A minibinder against a Gp5/Vgr OB-fold protein

Target, a Gp5/Type VI secretion system Vgr protein OB-fold domain-containing protein from Enterobacterales: MNTLANIQEIARALRNMIRTGLVVETDLNAGRCRVQTGGMCTDWLQWLTHRAGRSRTWWAPSVGEQVLILAVGGELDTAFVLPGIYSGDNPAPSASADALHIRFPDGAVIEC

Starting binder, 75 residues: HNNGDGEVSEEELEEIMEIFNEIMAQAQLIMDTAEKILDDPGFPLSDEIRQKLRQLKAEARQLAQEAIELVAEIS

In silico complex, binder last:
Amino acid sequence: MNTLANIQEIARALRNMIRTGLVVETDLNAGRCRVQTGGMCTDWLQWLTHRAGRSRTWWAPSVGEQVLILAVGGELDTAFVLPGIYSGDNPAPSASADALHIRFPDGAVIEC
Amino acid sequence: HNNGDGEVSEEELEEIMEIFNEIMAQAQLIMDTAEKILDDPGFPLSDEIRQKLRQLKAEARQLAQEAIELVAEIS
């Protein structure tokens, strides 16, 4: 038994439970997306939304959006997605501490 | 019970403790993240996602406990 190898495996398992990735494909009818993480691409995963009950929200992640993947047991086939993390390709659209700012792909903005 | 003579070198112990601290920090992050989402009343979740978050929290707790037991065996 090798204690160093065992504790390294525990650390690896924890690191695999939360990963970053980029959305590569969406299925808007199913409310699912596929995410590239490292050299792998996931199957169709649900994304976490702000409201998911009788009152519910719809705001799909975009292809190219950086996201978190939450994976029980590190299993990507049944993971789910938390959109979104700013990135170089999709930077923060505002620096205001006080405004709510929503930017749409066509450049339209809602700000209050 | 020791394997061979059972000694862990000082360098190996230092590496084990560094990894242990990483494990405890990461497990706490996962558990806190899952708990924050589960407890947020503005975040009503489906039963499926709620169950996945509980499983994620439980798995992180179990892995942290396994690391504690490993370190206790060599201390």
């Amino acid at each position: 038994m090798n204690t160093l190898a065992n504790i390294q495996e525990i650390a690896r398992a924890l690191r695999n439970m939360i990963r970053t990735g980029l959305v590569v494909e969406t299925d808007l009818n199913a409310g699912r997306c596929r995410v590239q993480t490292g050299g792998m691409c996931t199957d169709w995963l649900q994304w976490l939304t702000h409201r998911a009950g009788r009152s519910r929200t719809w705001w799909a992640p975009s292809v190219g959006e950086q996201v978190l993947i939450l994976a029980v047991g590190g299993e990507l086939d049944t993971a789910f997605v938390l959109p979104g993390i700013y990135s170089g390709d999709n930077p923060a659209p505002s620096a205001s501490a006080d405004a709510l700012h929503i930017r749409f792909p066509d450049g339209a903005v809602i700000e209050c | 019970h020791n394997n061979g003579d059972g000694e862990v070198s000082e360098e190996e112990l230092e590496e084990i403790m560094e990894i242990f601290n990483e494990i405890m920090a990461q497990a706490q992050l996962i558990m806190d993240t899952a708990e924050k989402i589960l407890d947020d009343p503005g975040f009503p979740l489906s039963d499926e996602i709620r169950q996945k978050l509980r499983q994620l929290k439980a798995e992180a707790r179990q892995l942290a406990q396994e690391a504690i037991e490993l370190v206790a065996e060599i201390s």

The site begins with a target helix that presents L4, I7, I10, A11, L14, R15 and M17. Beyond it lie strand residues, including I18, L70 and F80, and loops bearing L48 to A52, V72, G73 and T78. The binder's two helices flank the target helix, and their connecting loop reaches the target's L48, H50 and R51. All structures and effects described here come from computation, not measurement. Each variant is compared with the baseline, the best design up to that point.

The E22Q variant should bind about as well as the baseline. Binder E22, in the first helix, forms a salt bridge with target R15, whereas neutral glutamine finds no lasting partner. Binder T33 meanwhile gains contact with target I18. The bridge appears dispensable, and the edit is not kept.

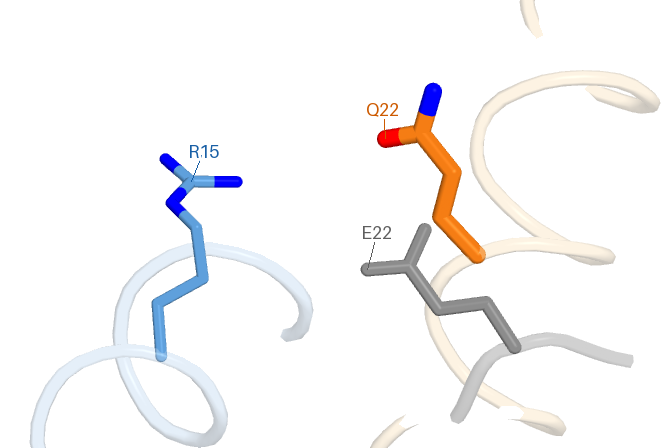
E22Q beside target R15, with the old side chain in gray, the new one in orange and target residues in blue. Each close-up shows one of several predicted models, with close polar atoms joined by dashes; the discussion ignores those that don't recur across predictions.

Introduce I23Y+P44V+L45V and what you get is a steep decline in predicted binding. Binder I23 had nestled among target I7, I10, A11 and L14, while in the loop P44 met target R51 and L45 grazed target L48. The variant cannot be placed reliably on the target. Tyrosine may be too bulky for the space at 23, but the loop edits could also be responsible.

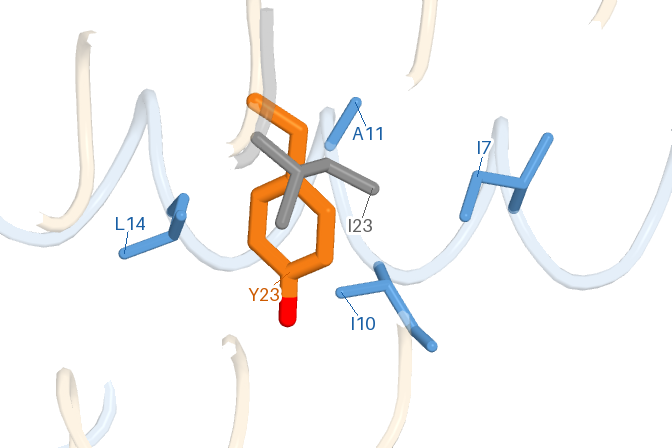
I23Y with target I7, I10, A11 and L14.

Computed for P44G: much tighter binding. The binder loop exchanges proline's contact with target R51 for a backbone-to-backbone hydrogen bond with target H50. Proline restricts the chain and has no amide hydrogen to donate, so glycine plausibly frees the loop to pair with the target's backbone. Binder I37 also reaches target L48, and binder K52 reaches target V72. P44G enters the baseline.

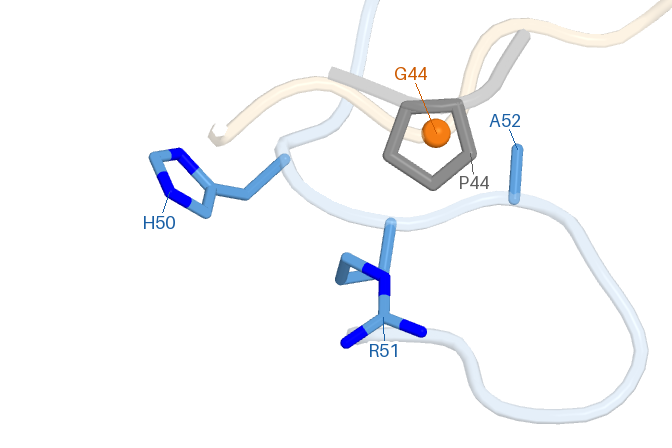
P44G with target H50, R51 and A52.

The D5N+E48D+E66R variant is expected to match the baseline. Binder position 5 stays clear of the target, and position 48, in the second helix, only brushes target Q46 with either acid. R66 lies more fully against target I10 than glutamate did, but binder A67 loses that same partner. These peripheral changes are left behind.

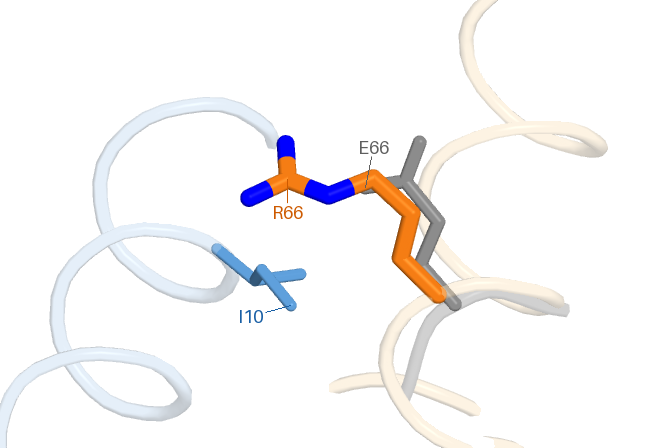
E66R with target I10.

Introduce K52V and predicted binding falls sharply. From the second helix, binder K52 lays its long chain against target V72 and F80 and hydrogen-bonds to the backbone of target T78. Valine retains only F80. Binder F43 also loses target L48, and binder L53 loses F80. Lysine seems to suit this spot by combining a nonpolar stem with a polar tip, and short valine offers neither the reach nor the donor.

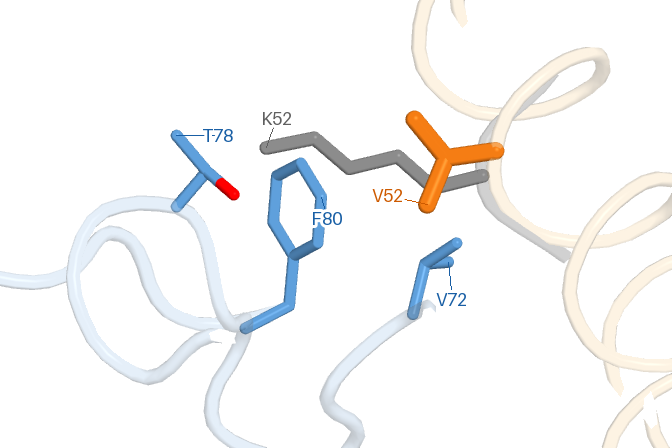
K52V with target V72, T78 and F80.

Computed for G44I+E48S+L63Q: weaker binding. Binder I44 preserves the backbone bond to target H50, adds one to target A52 and touches target R51, so the loop pairing survives. Binder S48 gives up a faint contact with target Q46. In the second helix, Q63 keeps target L14 but loses the hold leucine had on target I10. A polar amide on this hydrophobic face is a plausible cause, though it is not tested alone.

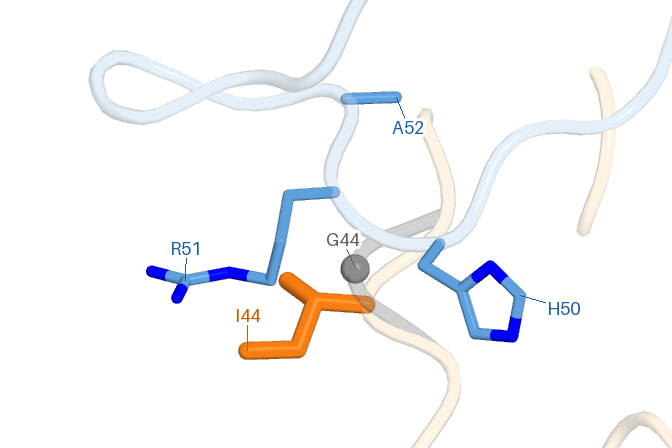
G44I with target H50, R51 and A52.

The Q26L variant should bind as well as the baseline. In the binder's first helix, leucine maintains glutamine's contact with target L14 and extends to target R15, while binder L29 gains target I18. The wider contact brings no clear advantage, and the baseline stands.

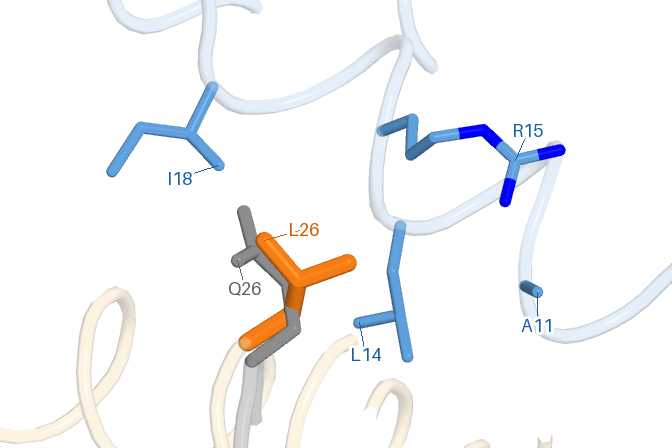
Q26L with target A11, L14, R15 and I18.

Introduce I23V+Q26V+I49Y and the prediction is a decline in binding. The shorter binder V23 loses target I7, which binder A67 picks up, and V26 still meets target L14. In the second helix, binder I49 had rested on target F80; tyrosine instead contacts and hydrogen-bonds to target Q46. Binder K52 also loses target V72. The new polar bond may be poor compensation for nonpolar contact around F80, though the edits cannot be separated here.

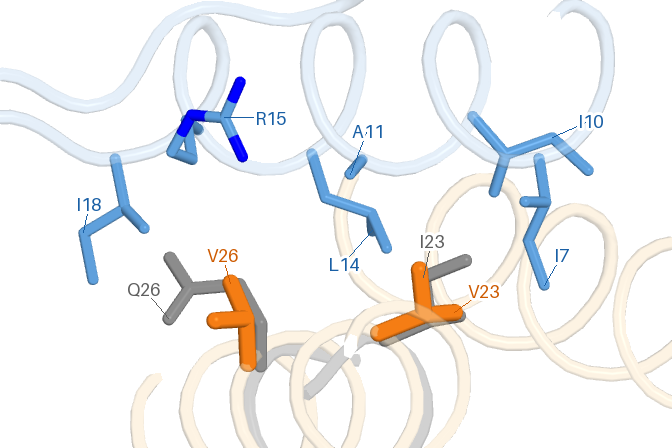
I23V and Q26V with target I7, I10, A11, L14, R15 and I18.

Computed for Q55E: essentially unaltered binding. Binder position 55, in the second helix, leans against target V72 as either amide or acid, although binder K52 loses its own contact there. The added charge appears tolerated but is not adopted.

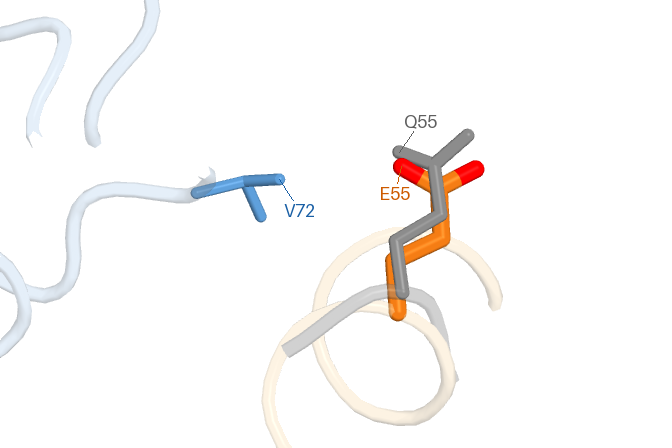
Q55E with target V72.

The Q26L+T33I+G42L variant is predicted to bind more tightly than the baseline. Binder L26 now spans target L14, R15 and I18. Further along the first helix, I33 lightly touches target I18, L68, L70 and L82, where threonine made no lasting contact. Loop residue L42, like the glycine before it, only skims target H50 and R51. Binder L29 gains target I18 and binder L63 gains target A13, while binder I30 loses L14.

Better cover of the hydrophobic strands is a reasonable explanation. Since Q26L alone was neutral, the gain seems to need at least one of its companions. All three edits join P44G in the baseline.

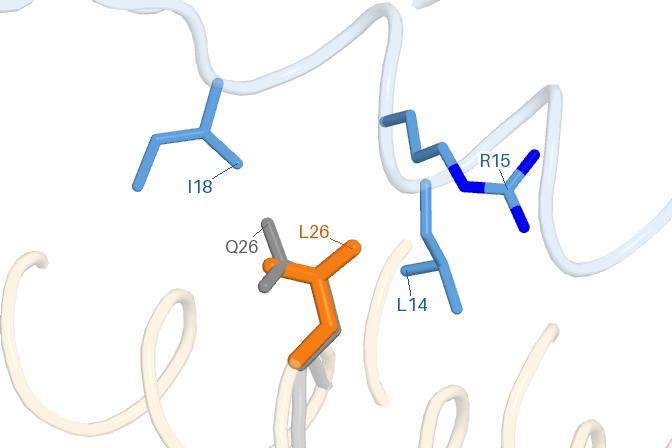
Q26L with target L14, R15 and I18.

Introduce I23Y+F43P+E66K and what you get is a large predicted loss of binding, with no dependable model of the complex. The edits replace binder I23 against the target helix, the ring of binder F43 against target L48, T49 and H50, and binder E66 at the fringe of target I10. Both variants carrying Y23 have fared this way, consistent with crowding, but proline at 43 could also distort the loop.

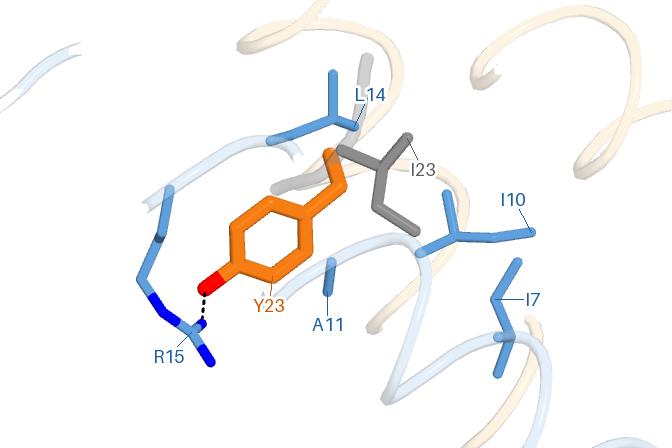
I23Y with target I7, I10, A11, L14 and R15.

Computed for F43Y+E59D+A60I: weaker binding. Binder Y43 keeps the loop contacts of phenylalanine. In the second helix, binder E59 had lain against target M17 and hydrogen-bonded to the backbone of target G73; aspartate, one methylene shorter, loses the bond and only grazes these residues. Binder I60 presses on target L14, which alanine scarcely reached, while binder L26 and L29 lose target I18 and binder I30 loses M17. Lost reach at 59 or added bulk at 60 could account for this.

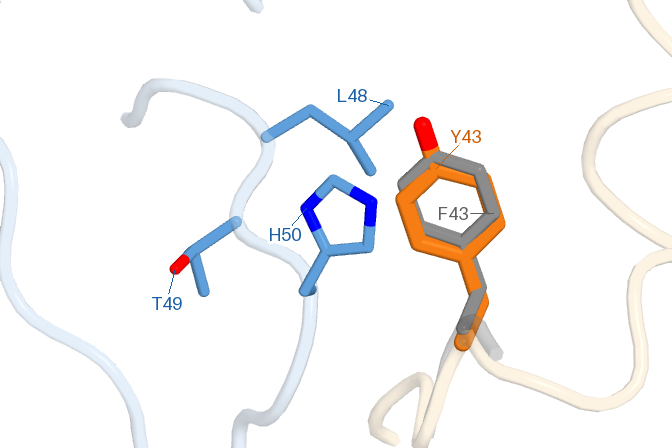
F43Y with target L48, T49 and H50.

The F20Y+F43Y+Q55A variant should be on a par with the baseline. Binder Y20, in the first helix, still meets target I7, Y43 still covers target L48, T49 and H50, and even alanine at 55 touches target V72. The added hydroxyls and the shorter side chain seem tolerated together, but none is carried forward.

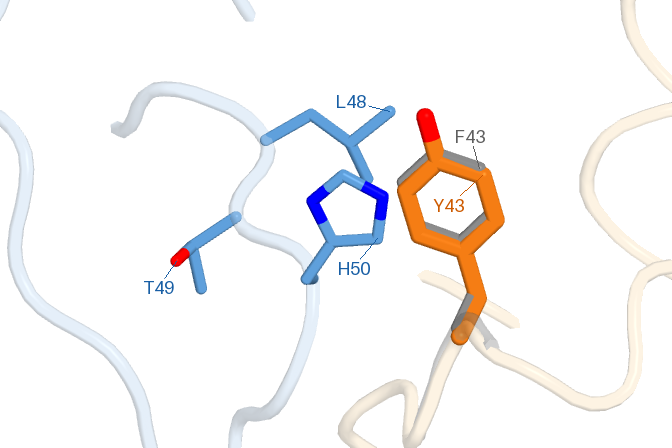
F43Y with target L48, T49 and H50.

Introduce I23V+E59D+A60M and expected binding drops steeply. Binder V23 falls short of target I7, and D59 again gives up the bond to target G73 and the contact with target M17. Binder M60 reaches target L14 and M17, but binder A27 loses L14, I30 loses M17 and L56 loses target F80. A larger residue at 60 may displace its neighbours, although that effect cannot be told apart from shortening 59.

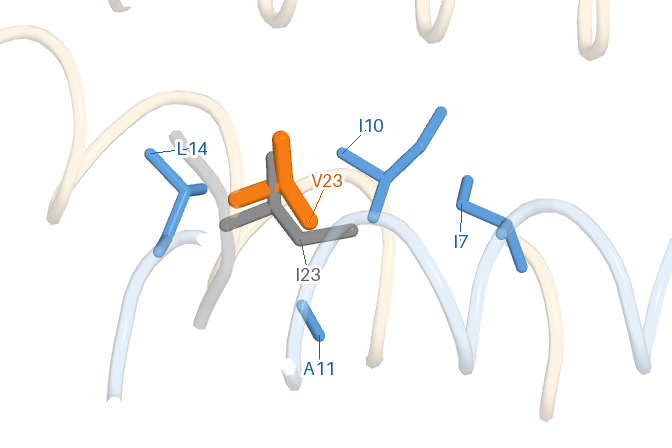
I23V with target I7, I10, A11 and L14.

Computed for F43Y alone: no appreciable change in binding. Either ring in the binder loop lies against target L48, T49 and H50. This suggests that the earlier decline with F43Y+E59D+A60I arose in the second helix. The baseline retains phenylalanine.

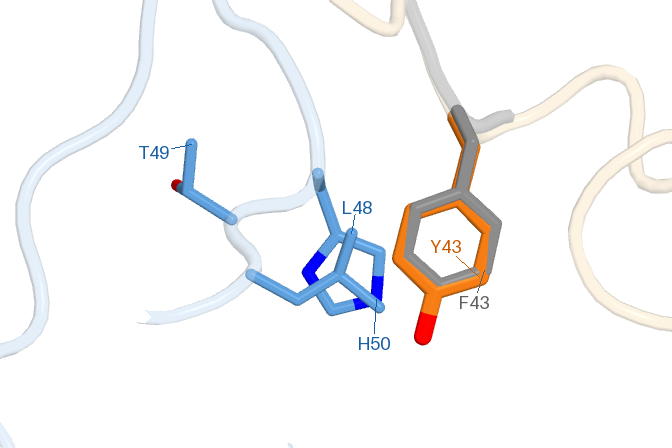
F43Y with target L48, T49 and H50.

The I33V+E59F+E66V variant should bind far less tightly than the baseline. Binder V33 withdraws from the target strands. F59 touches target M17 and G73, but its ring cannot replace glutamate's hydrogen bond, and V66 settles against target I10. Binder L26 loses target R15 and I18, and binder K52 loses target V72. Every replacement at 59 has lost the G73 bond and accompanied a predicted decline, though always alongside other edits.

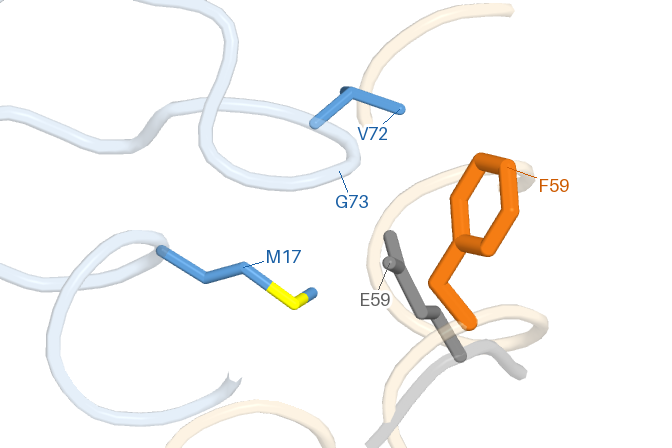
E59F with target M17, V72 and G73.

Introduce I23V alone and what you get is no real shift in predicted binding. Binder V23 holds target I10, A11 and L14 while releasing I7, which binder A67 takes up; binder L26 loses target I18. A slightly smaller aliphatic residue appears to fit, pointing to the accompanying edits in the earlier V23 declines. Isoleucine stays.

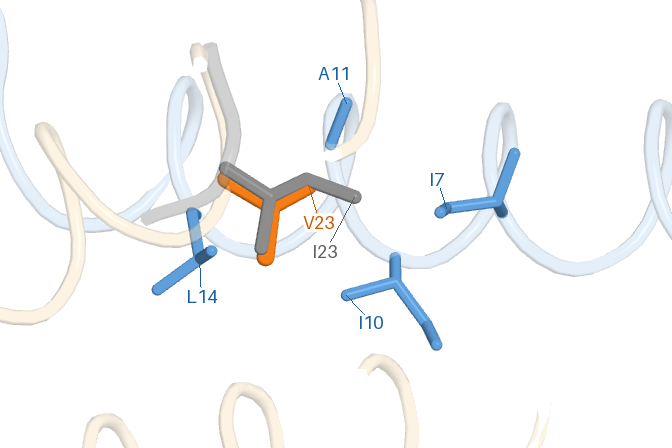
I23V with target I7, I10, A11 and L14.

Computed for F20M: about the same binding. Methionine takes over the binder ring's contact with target I7, though binder L70 loses I7 and binder L26 loses target I18. Aromaticity seems unnecessary at 20, and the baseline is unchanged.

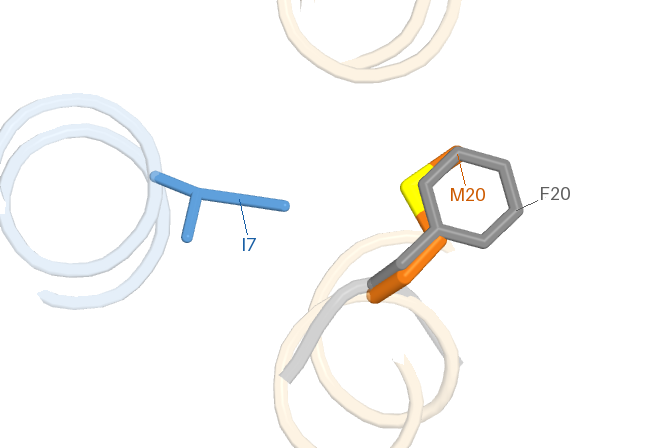
F20M with target I7.

The best design overall carries Q26L+T33I+G42L+P44G. Its interface is modelled with confidence, and it is predicted to bind far more tightly than the starting binder.

Final binder: HNNGDGEVSEEELEEIMEIFNEIMALAQLIMDIAEKILDDPLFGLSDEIRQKLRQLKAEARQLAQEAIELVAEIS

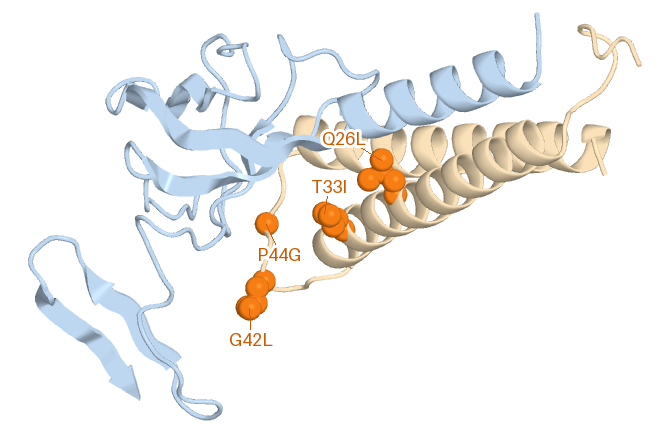
The final complex, with the target in pale blue, the binder in pale orange and side chains that differ from the start as orange spheres.

The predictions favor a binder that lines the target helix with nonpolar side chains. That means isoleucine or valine at binder 23 and probably leucine at 63, with phenylalanine or methionine equally acceptable at 20. Toward target I18 and the neighbouring strands, they favor L26 and I33, whose benefit appears as a set with L42. In the loop, glycine at 44 is the clearest gain, with its backbone bonded to target H50 and A52 in the final model, and either phenylalanine or tyrosine serves at 43.

On the second helix, the predictions favor long side chains that cross nonpolar surface and end in a hydrogen bond to the target's backbone: K52 to T78 and, less certainly, E59 to G73. Binder 22 and 55 are more forgiving. Proline at 44 and valine at 52 are best avoided. On evidence from combined edits only, so are tyrosine at 23 or 49, proline at 43, bulk at 60 and glutamine at 63.